# Nanobody variants against a Photobacterium DUF3316 domain-containing protein

Target sequence, possibly one domain of the protein: MNKLLVALTTLLISCSTFAFSWDSKQENINLTAGVSDSREGAYQLGRQFASNIEQSSPKKLKRTLGIYEYGLKTNSIQIDDSQIEVDEFSTAQGDVKYRAVVNVGYSYDIREANNR

Starting nanobody, numbered sequentially rather than by an antibody scheme: QVQLVETGGGLVQAGGSLRLSCAASGRTIRGFAMAWFRQAPGTEREFVALIRVDGRTEYADSVKGRFVISRDNDKNMAYLQMNSLKSEDTAIYYCGADILPGYRPRHSEEDYDYWGQGTQVTVSS

Here is the predicted structure of the unmutated complex.
């Protein structure tokens, strides 16, 4: 009654991973959130725009941000930050207006051409 | 959380005029791009006109020179003045709102987040 000693085999697991390689991109864009007769009204438009972005679906974000990258992983789109700037300007008729501009920082993944 | 209600549709003779109104509630339209689309039986909704947050406008070729889109942000309204109406203008007219307008103008139905119920316009010859 004796067990044959089995040599301890180190199983080298060669994982051939078929990996999707994803590149991350980070971009910024300036988007006009609206025009108001007051500076505070323009800031309110900017804040509303920023809130809407934070609550929007990836599909909506793709269209709003204008992302047309080949191989885009749409569900990877994320908003990194947003900052509101208000620009004062005058029409030729002398009406003073305030433009809300939101600088949106965002990132997303694209499928890189996986050539091994 | 945004409601749009179109009014002003009806029956009108060719060459006549109608003014459509789109009343918005829930949120101010100041930050929205607003548009009118229309749909005749058996077709997809087609772009008619849009007005951007800054007041710039665009029109489908078939209505350019005859239709005028406008907005009154203080009353939370958008309008479509339709002049020189033709039988081919017969359709249900829909008001749409894009709450996150991007850099480029939006002519596709899927670019708009909220829609009204539509108002029927019928142009008799």
């Amino acid at each position: 009654m004796n067990k044959l000693l089995v040599a301890l085999t180190t199983l080298l697991i060669s994982c051939s991973t078929f990996a999707f390689s994803w590149d991350s991109k980070q971009e910024n864009i300036n988007l006009t959130a609206g025009v108001s007769d007051s500076r505070e009204g323009a800031y309110q438009l900017g804040r509303q725009f920023a809130s809407n972005i934070e609550q929007s679906s990836p599909k909506k974000l793709k269209r709003t941000l204008g992302i047309y990258e080949y191989g885009l992983k749409t569900n990877s789109i994320q908003i990194d930050d947003s900052q509101i700037e208000v620009d004062e300007f005058s029409t030729a008729q002398g009406d003073v207006k305030y433009r809300a501009v939101v600088n949106v920082g965002y990132s997303y993944d694209i499928r890189e051409a996986n050539n091994r | 959380q945004v409601q749009l209600v179109e009014t002003g549709g009806g029956l009108v003779q060719a060459g006549g005029s109608l003014r459509l109104s789109c009343a918005a509630s829930g949120r101010t339209i100041r930050g929205f791009a607003m548009a009118w689309f229309r749909q005749a039986p058996g077709t997809e909704r087609e772009f008619v006109a849009l007005i951007r947050v800054d007041g710039r406008t665009e029109y489908a070729d078939s209505v350019k020179g005859r239709f005028v889109i406008s907005r009154d942000n203080d009353k939370n309204m958008a309008y479509l003045q339709m002049n020189s109406l033709k039988s081919e203008d017969t359709a249900i007219y829909y008001c749409g709102a894009d709450i996150l307008p991007g850099y480029r103008p939006r002519h596709s139905e899927e670019d708009y987040d909220y829609w009204g119920q539509g108002t029927q316009v019928t142009v008799s010859s």

All structures and outcomes here were computed predictions, not laboratory measurements.

## 1. p.Leu100Arg/p.Gly102Arg

In the starting nanobody, the initial parent sequence, CDR3 Leu100 nestled against target Phe49, Asn52, Ile53, Lys60 and Thr64, while Gly102 grazed target Leu31 and Thr64. The variant was predicted to diminish binding sharply and was dropped. It had no reliable pose, perhaps because arginines suited neither the partly hydrophobic site nor the positive charge of target Lys60 and Arg63.

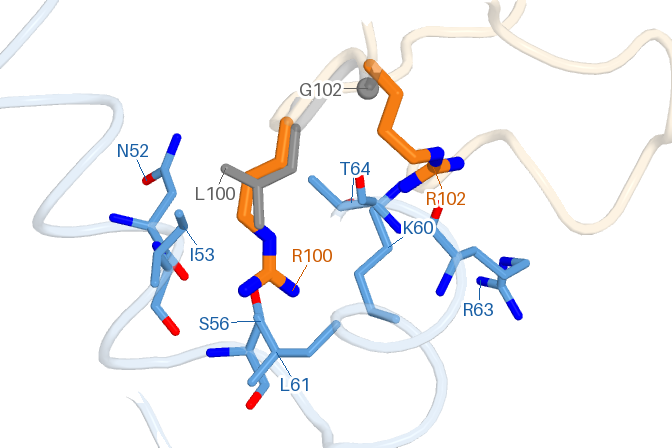
p.Leu100Arg/p.Gly102Arg near target Ile53, Lys60 and Thr64, with old side chains gray, new ones orange and target residues blue. Each close-up shows one of several predicted models, with close polar atoms joined by dashes; the text follows the consensus of the predictions, so the two can differ.

## 2. p.Arg106Lys/p.Asp113Glu

In CDR3, Arg106 lay against target Arg63 and hydrogen-bonded to its backbone, and Asp113 formed a salt bridge with target Lys60. The predicted effect was negative, so the parent sequence stayed. Glu113 kept the bridge, but Lys106 lost the Arg63 contacts and approached target Lys60, where repulsion may have outweighed new packing between binder Tyr103 and target Ile29.

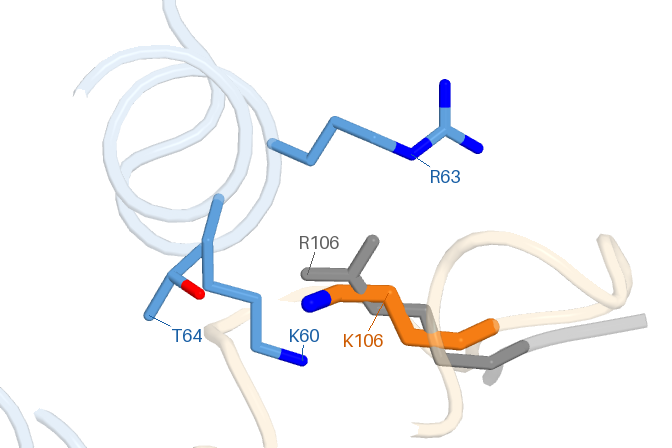
p.Arg106Lys with target Lys60, Arg63 and Thr64.

## 3. p.Asp98Thr/p.Asp113Val

Both CDR3 aspartates formed salt bridges with target Lys60. Replacing them was predicted to diminish binding greatly, and the variant was discarded. No convincing complex emerged, probably because neither neutral side chain could balance the lysine's charge.

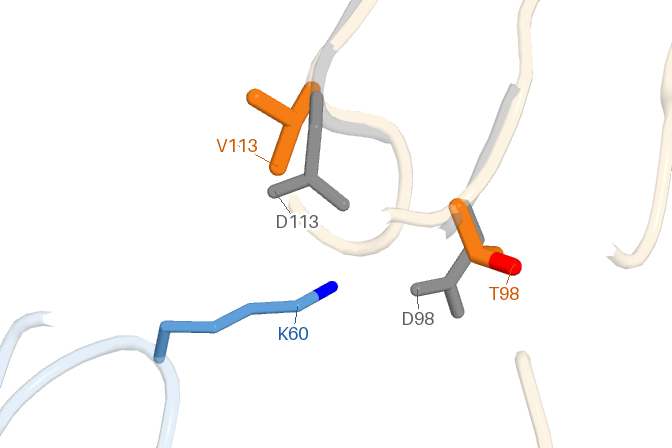
p.Asp98Thr/p.Asp113Val around target Lys60.

## 4. p.Pro101Thr/p.Asp113Gly

CDR3 Pro101 brushed target Phe49 and Thr64, while Asp113 paired with target Lys60. A strongly negative predicted effect left the parent sequence unchanged. The binder's placement became uncertain: both mutations could have loosened the loop, and one also removed a charge partner.

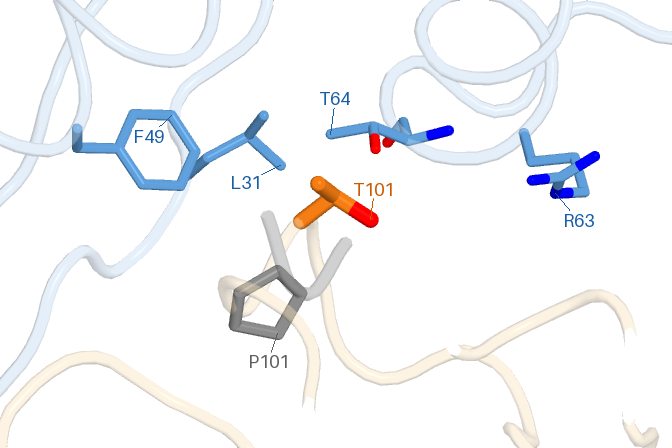
p.Pro101Thr near target Leu31, Phe49 and Thr64.

## 5. p.Ile99Lys/p.Gly102Asn

The backbone of CDR3 Ile99 hydrogen-bonded to target Asn52, and Gly102 skimmed target Leu31 and Thr64. This pair was predicted to diminish binding and was not kept.

Lys99 retained the bond and packed against target Asn52 and Ser56. Asn102 met target Leu31 and bonded to the Thr64 backbone, while binder Pro101 settled against target Phe49. However, binder Leu100, Arg106 and Glu110 lost hydrogen bonds to target Thr64 or Arg63, suggesting that the gains came with an unfavorable loop shift.

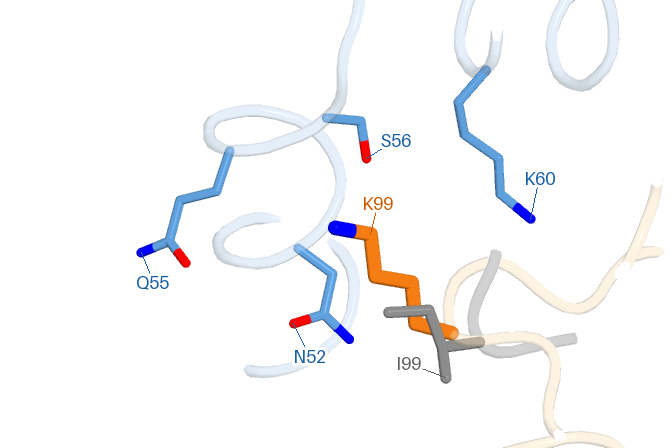
p.Ile99Lys beside target Asn52, Ser56 and Lys60.

## 6. p.Arg30Glu/p.Gly31Met

In CDR1, Arg30 rested on target Leu45, and Gly31 lightly touched target Ala33 and Leu45. The predicted effect was heavily negative, and neither mutation was retained. No dependable pose was found; charge reversal near target Asp37 or crowding by methionine might have been responsible.

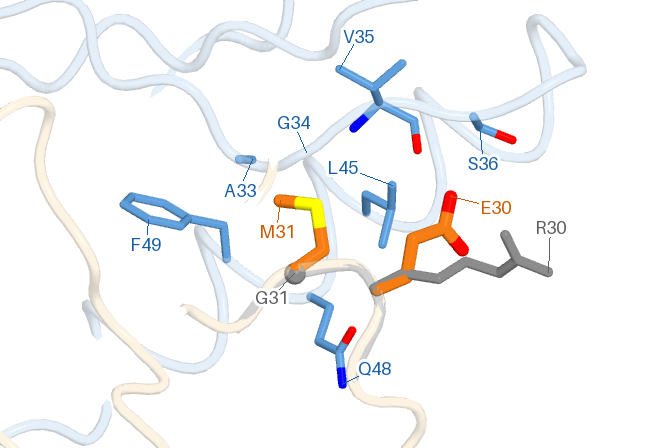
p.Arg30Glu/p.Gly31Met near target Ala33, Val35 and Leu45.

## 7. p.Tyr103Ser/p.Arg106Thr

CDR3 Tyr103 made only glancing contact with target Leu31 and Thr64, whereas Arg106 packed against and hydrogen-bonded to target Arg63. The variant was predicted to boost binding and became the parent sequence.

Ser103 remained peripheral and Thr106 had no consistent target partner, so new contacts at these positions did not explain the gain. Removing a positive charge near target Lys60 and Arg63 may have helped, which would fit the earlier result with Lys106, although neither mutation was tested alone.

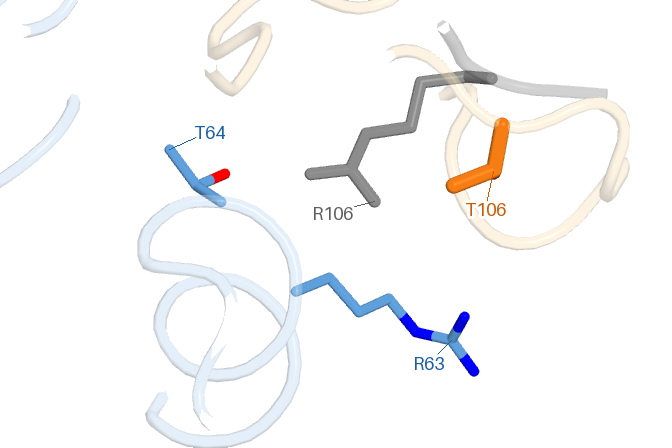
p.Arg106Thr with target Arg63 and Thr64.

## 8. p.Leu100Phe/p.Gly102Pro

Leu100 occupied the site between target Phe49, Ile53 and Lys60, with Gly102 just reaching target Leu31 and Thr64. The predicted effect was severely negative, and the parent sequence stood. The variant could not be placed with confidence. Phenylalanine may have been too bulky, or proline may have forbidden a backbone shape that glycine allowed.

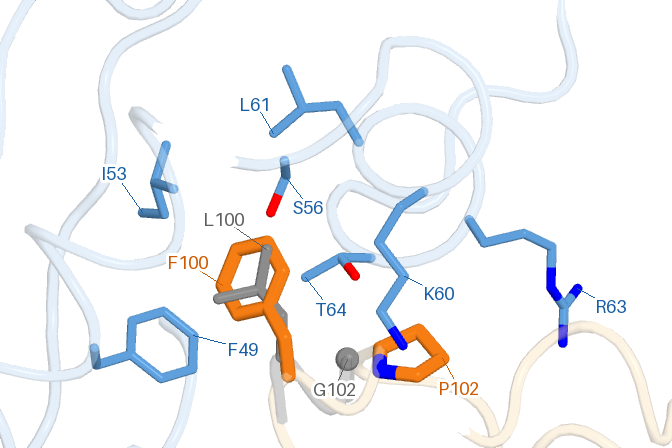
p.Leu100Phe/p.Gly102Pro among target Phe49, Ile53, Lys60 and Thr64.

## 9. p.Gly31Tyr/p.Asp111Gly

CDR1 Gly31 grazed target Ala33 and Leu45. CDR3 Asp111 packed and formed a salt bridge with target Arg63, and also made a backbone hydrogen bond to target Lys60. The variant was set aside because it was predicted to diminish binding substantially.

Tyr31 packed against target Leu45 and Gln48, and binder Asp113 added packing with target Lys60. Gly111 kept the backbone bond but lost the bridge, while binder Val53 left target Thr32. The added packing apparently could not offset those losses.

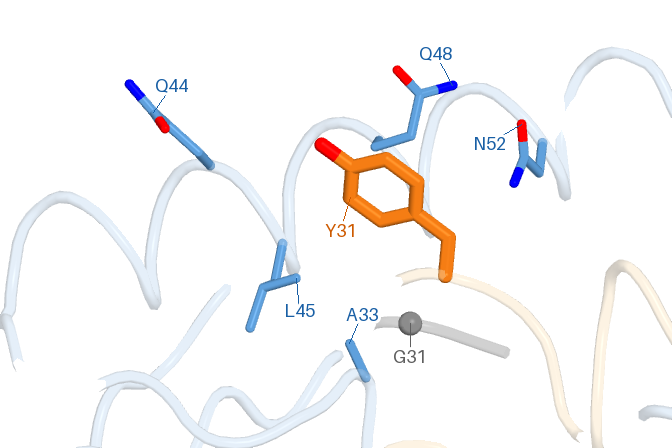
p.Gly31Tyr beside target Ala33, Leu45 and Gln48.

## 10. p.Val53Pro/p.Gly102His

CDR2 Val53 lay against Thr32 and Gly34 on a target strand, and Gly102 brushed target Leu31 and Thr64. With a large negative predicted effect, this variant went no further. It lacked a trustworthy pose, possibly because proline distorted CDR2 or histidine crowded CDR3.

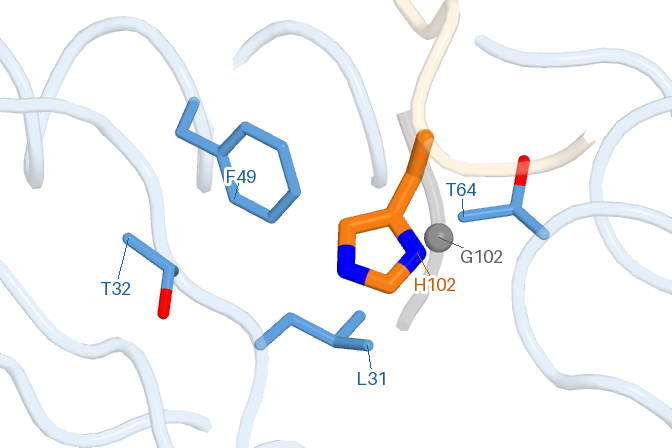
p.Gly102His near target Leu31, Phe49 and Thr64.

## 11. p.Ile99Gln/p.Leu100Met

Ile99 made a backbone hydrogen bond to target Asn52. Leu100 packed against target Phe49, Asn52, Ile53, Lys60 and Thr64, with a backbone bond to the last. The predicted effect was positive, making this the new parent sequence.

Both bonds survived. Gln99 added packing against target Asn52, and Met100 exchanged target Phe49 for Ser56. Binder Arg27 traded a hydrogen bond to target Asn52 for packing against Gln48. Flexible methionine and polar glutamine may have fitted this mixed surface better, but their contributions were not separated.

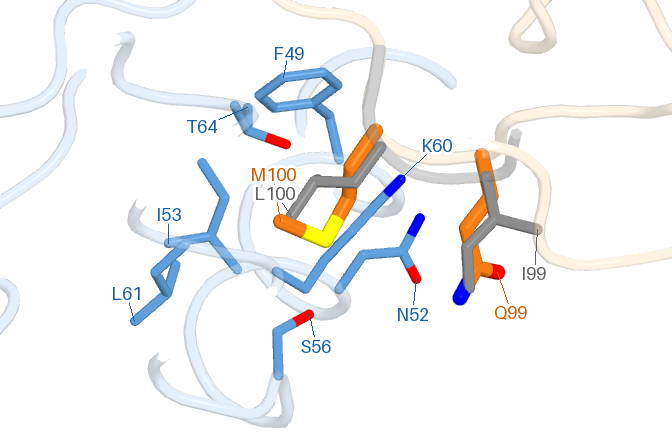
p.Ile99Gln/p.Leu100Met against target Asn52, Ile53, Ser56 and Lys60.

## 12. p.Ser103Asp/p.Asp113Leu

Ser103 skimmed target Ile29, Leu31 and Thr64, while Asp113 held its salt bridge to target Lys60. These mutations were predicted to diminish binding and were not adopted. Asp103 still made only slight contact and Leu113 had no lasting partner, making the lost bridge the likelier cause.

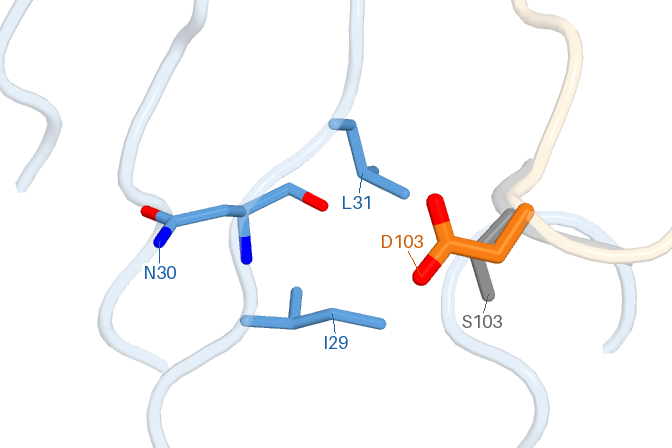
p.Ser103Asp near target Ile29, Asn30 and Leu31.

## 13. p.Met100Leu/p.Pro101Val

Met100 packed against target Asn52, Ile53, Ser56, Lys60 and Thr64, and Pro101 grazed target Leu31, Thr32, Phe49 and Thr64. The predicted effect was sharply negative, so both parent residues stayed. No credible pose remained. Because earlier parents had tolerated Leu100, loss of the proline's backbone constraint was the stronger suspect.

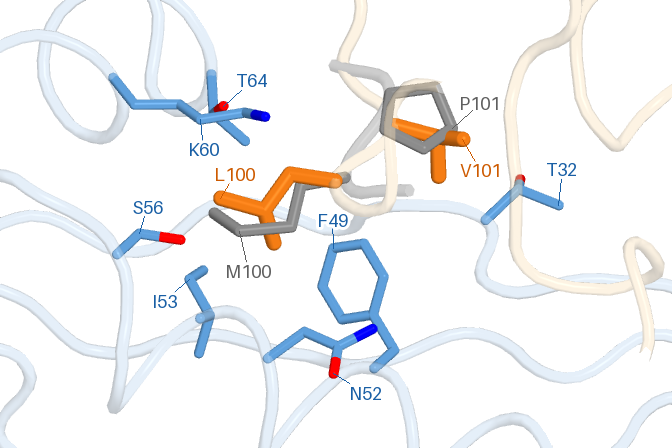
p.Met100Leu/p.Pro101Val near target Phe49, Ile53 and Thr64.

## 14. p.Arg30Gly/p.Pro101Met

Arg30 leaned on target Leu45, while Pro101 sat lightly against target Phe49 and its neighbors. This variant was predicted to diminish binding greatly and was dropped. Its docking was uncertain, perhaps reflecting lost CDR1 packing, a looser CDR3, or both.

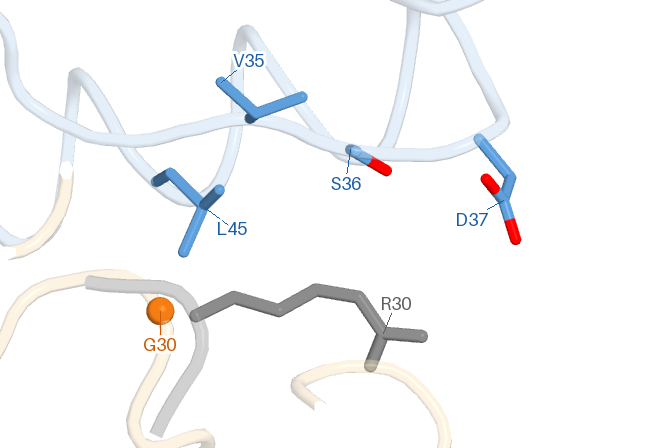
p.Arg30Gly near target Val35, Asp37 and Leu45.

## 15. p.Arg27Phe/p.Arg30Ile

In CDR1, Arg27 packed against target Gln48 and Arg30 against target Leu45. The strongly negative predicted effect kept the parent sequence in place. The nanobody adopted a different pose, with Phe27 on target Leu45 and Ile30 lacking a stable contact. The arginines may have helped orient the binder in a way that these hydrophobic residues could not.

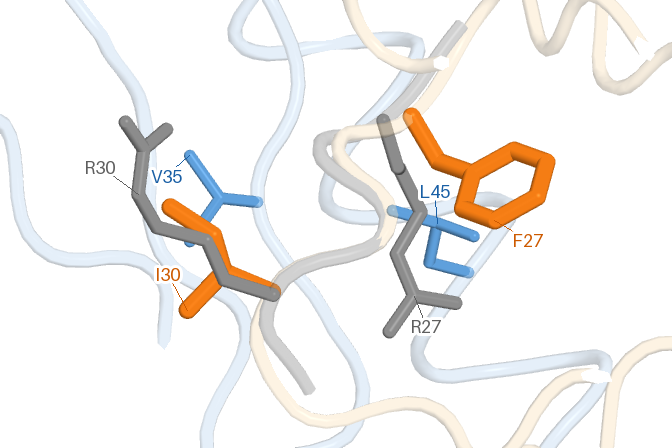
p.Arg27Phe/p.Arg30Ile with target Val35 and Leu45.

## The final design and what the target favored

The best design was variant 11, carrying p.Ile99Gln/p.Leu100Met/p.Tyr103Ser/p.Arg106Thr. It had a confidently modelled interface and was predicted to boost binding greatly over the start.

Final sequence: QVQLVETGGGLVQAGGSLRLSCAASGRTIRGFAMAWFRQAPGTEREFVALIRVDGRTEYADSVKGRFVISRDNDKNMAYLQMNSLKSEDTAIYYCGADQMPGSRPTHSEEDYDYWGQGTQVTVSS

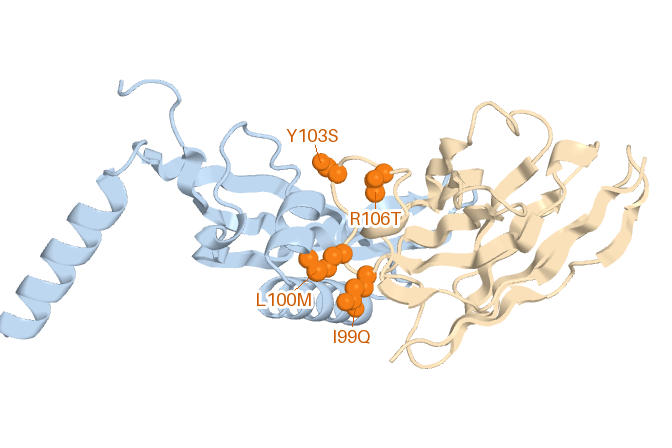
The final complex, with the target pale blue, the binder pale orange and side chains differing from the start as orange spheres.

The predictions favored an acidic CDR3 facing the target's basic patch: binder Asp98 and Asp113 paired with target Lys60, and Glu110 and Asp111 with target Arg63. Beside them, a flexible, nonaromatic hydrophobic side chain at binder position 100, best seen as methionine alongside Gln99, packed between target Ile53, Lys60 and Thr64. Small polar residues suited binder positions 103 and 106. Binder Arg27 and Arg30 rested on target Gln48 and Leu45, and Val53 covered target Thr32 and Gly34. Framework Asp74 remained near target Asp37, an untested like-charge pairing.

Since mutations always came in pairs, preferences at single positions remained inferences. The predictions consistently disfavored variants that removed the CDR3 aspartates, introduced positive residues near target Lys60, or replaced binder Arg30. They also disfavored every variant altering binder Gly31, Pro101 or Gly102, which hardly touched the target but probably preserved the loop shapes it required.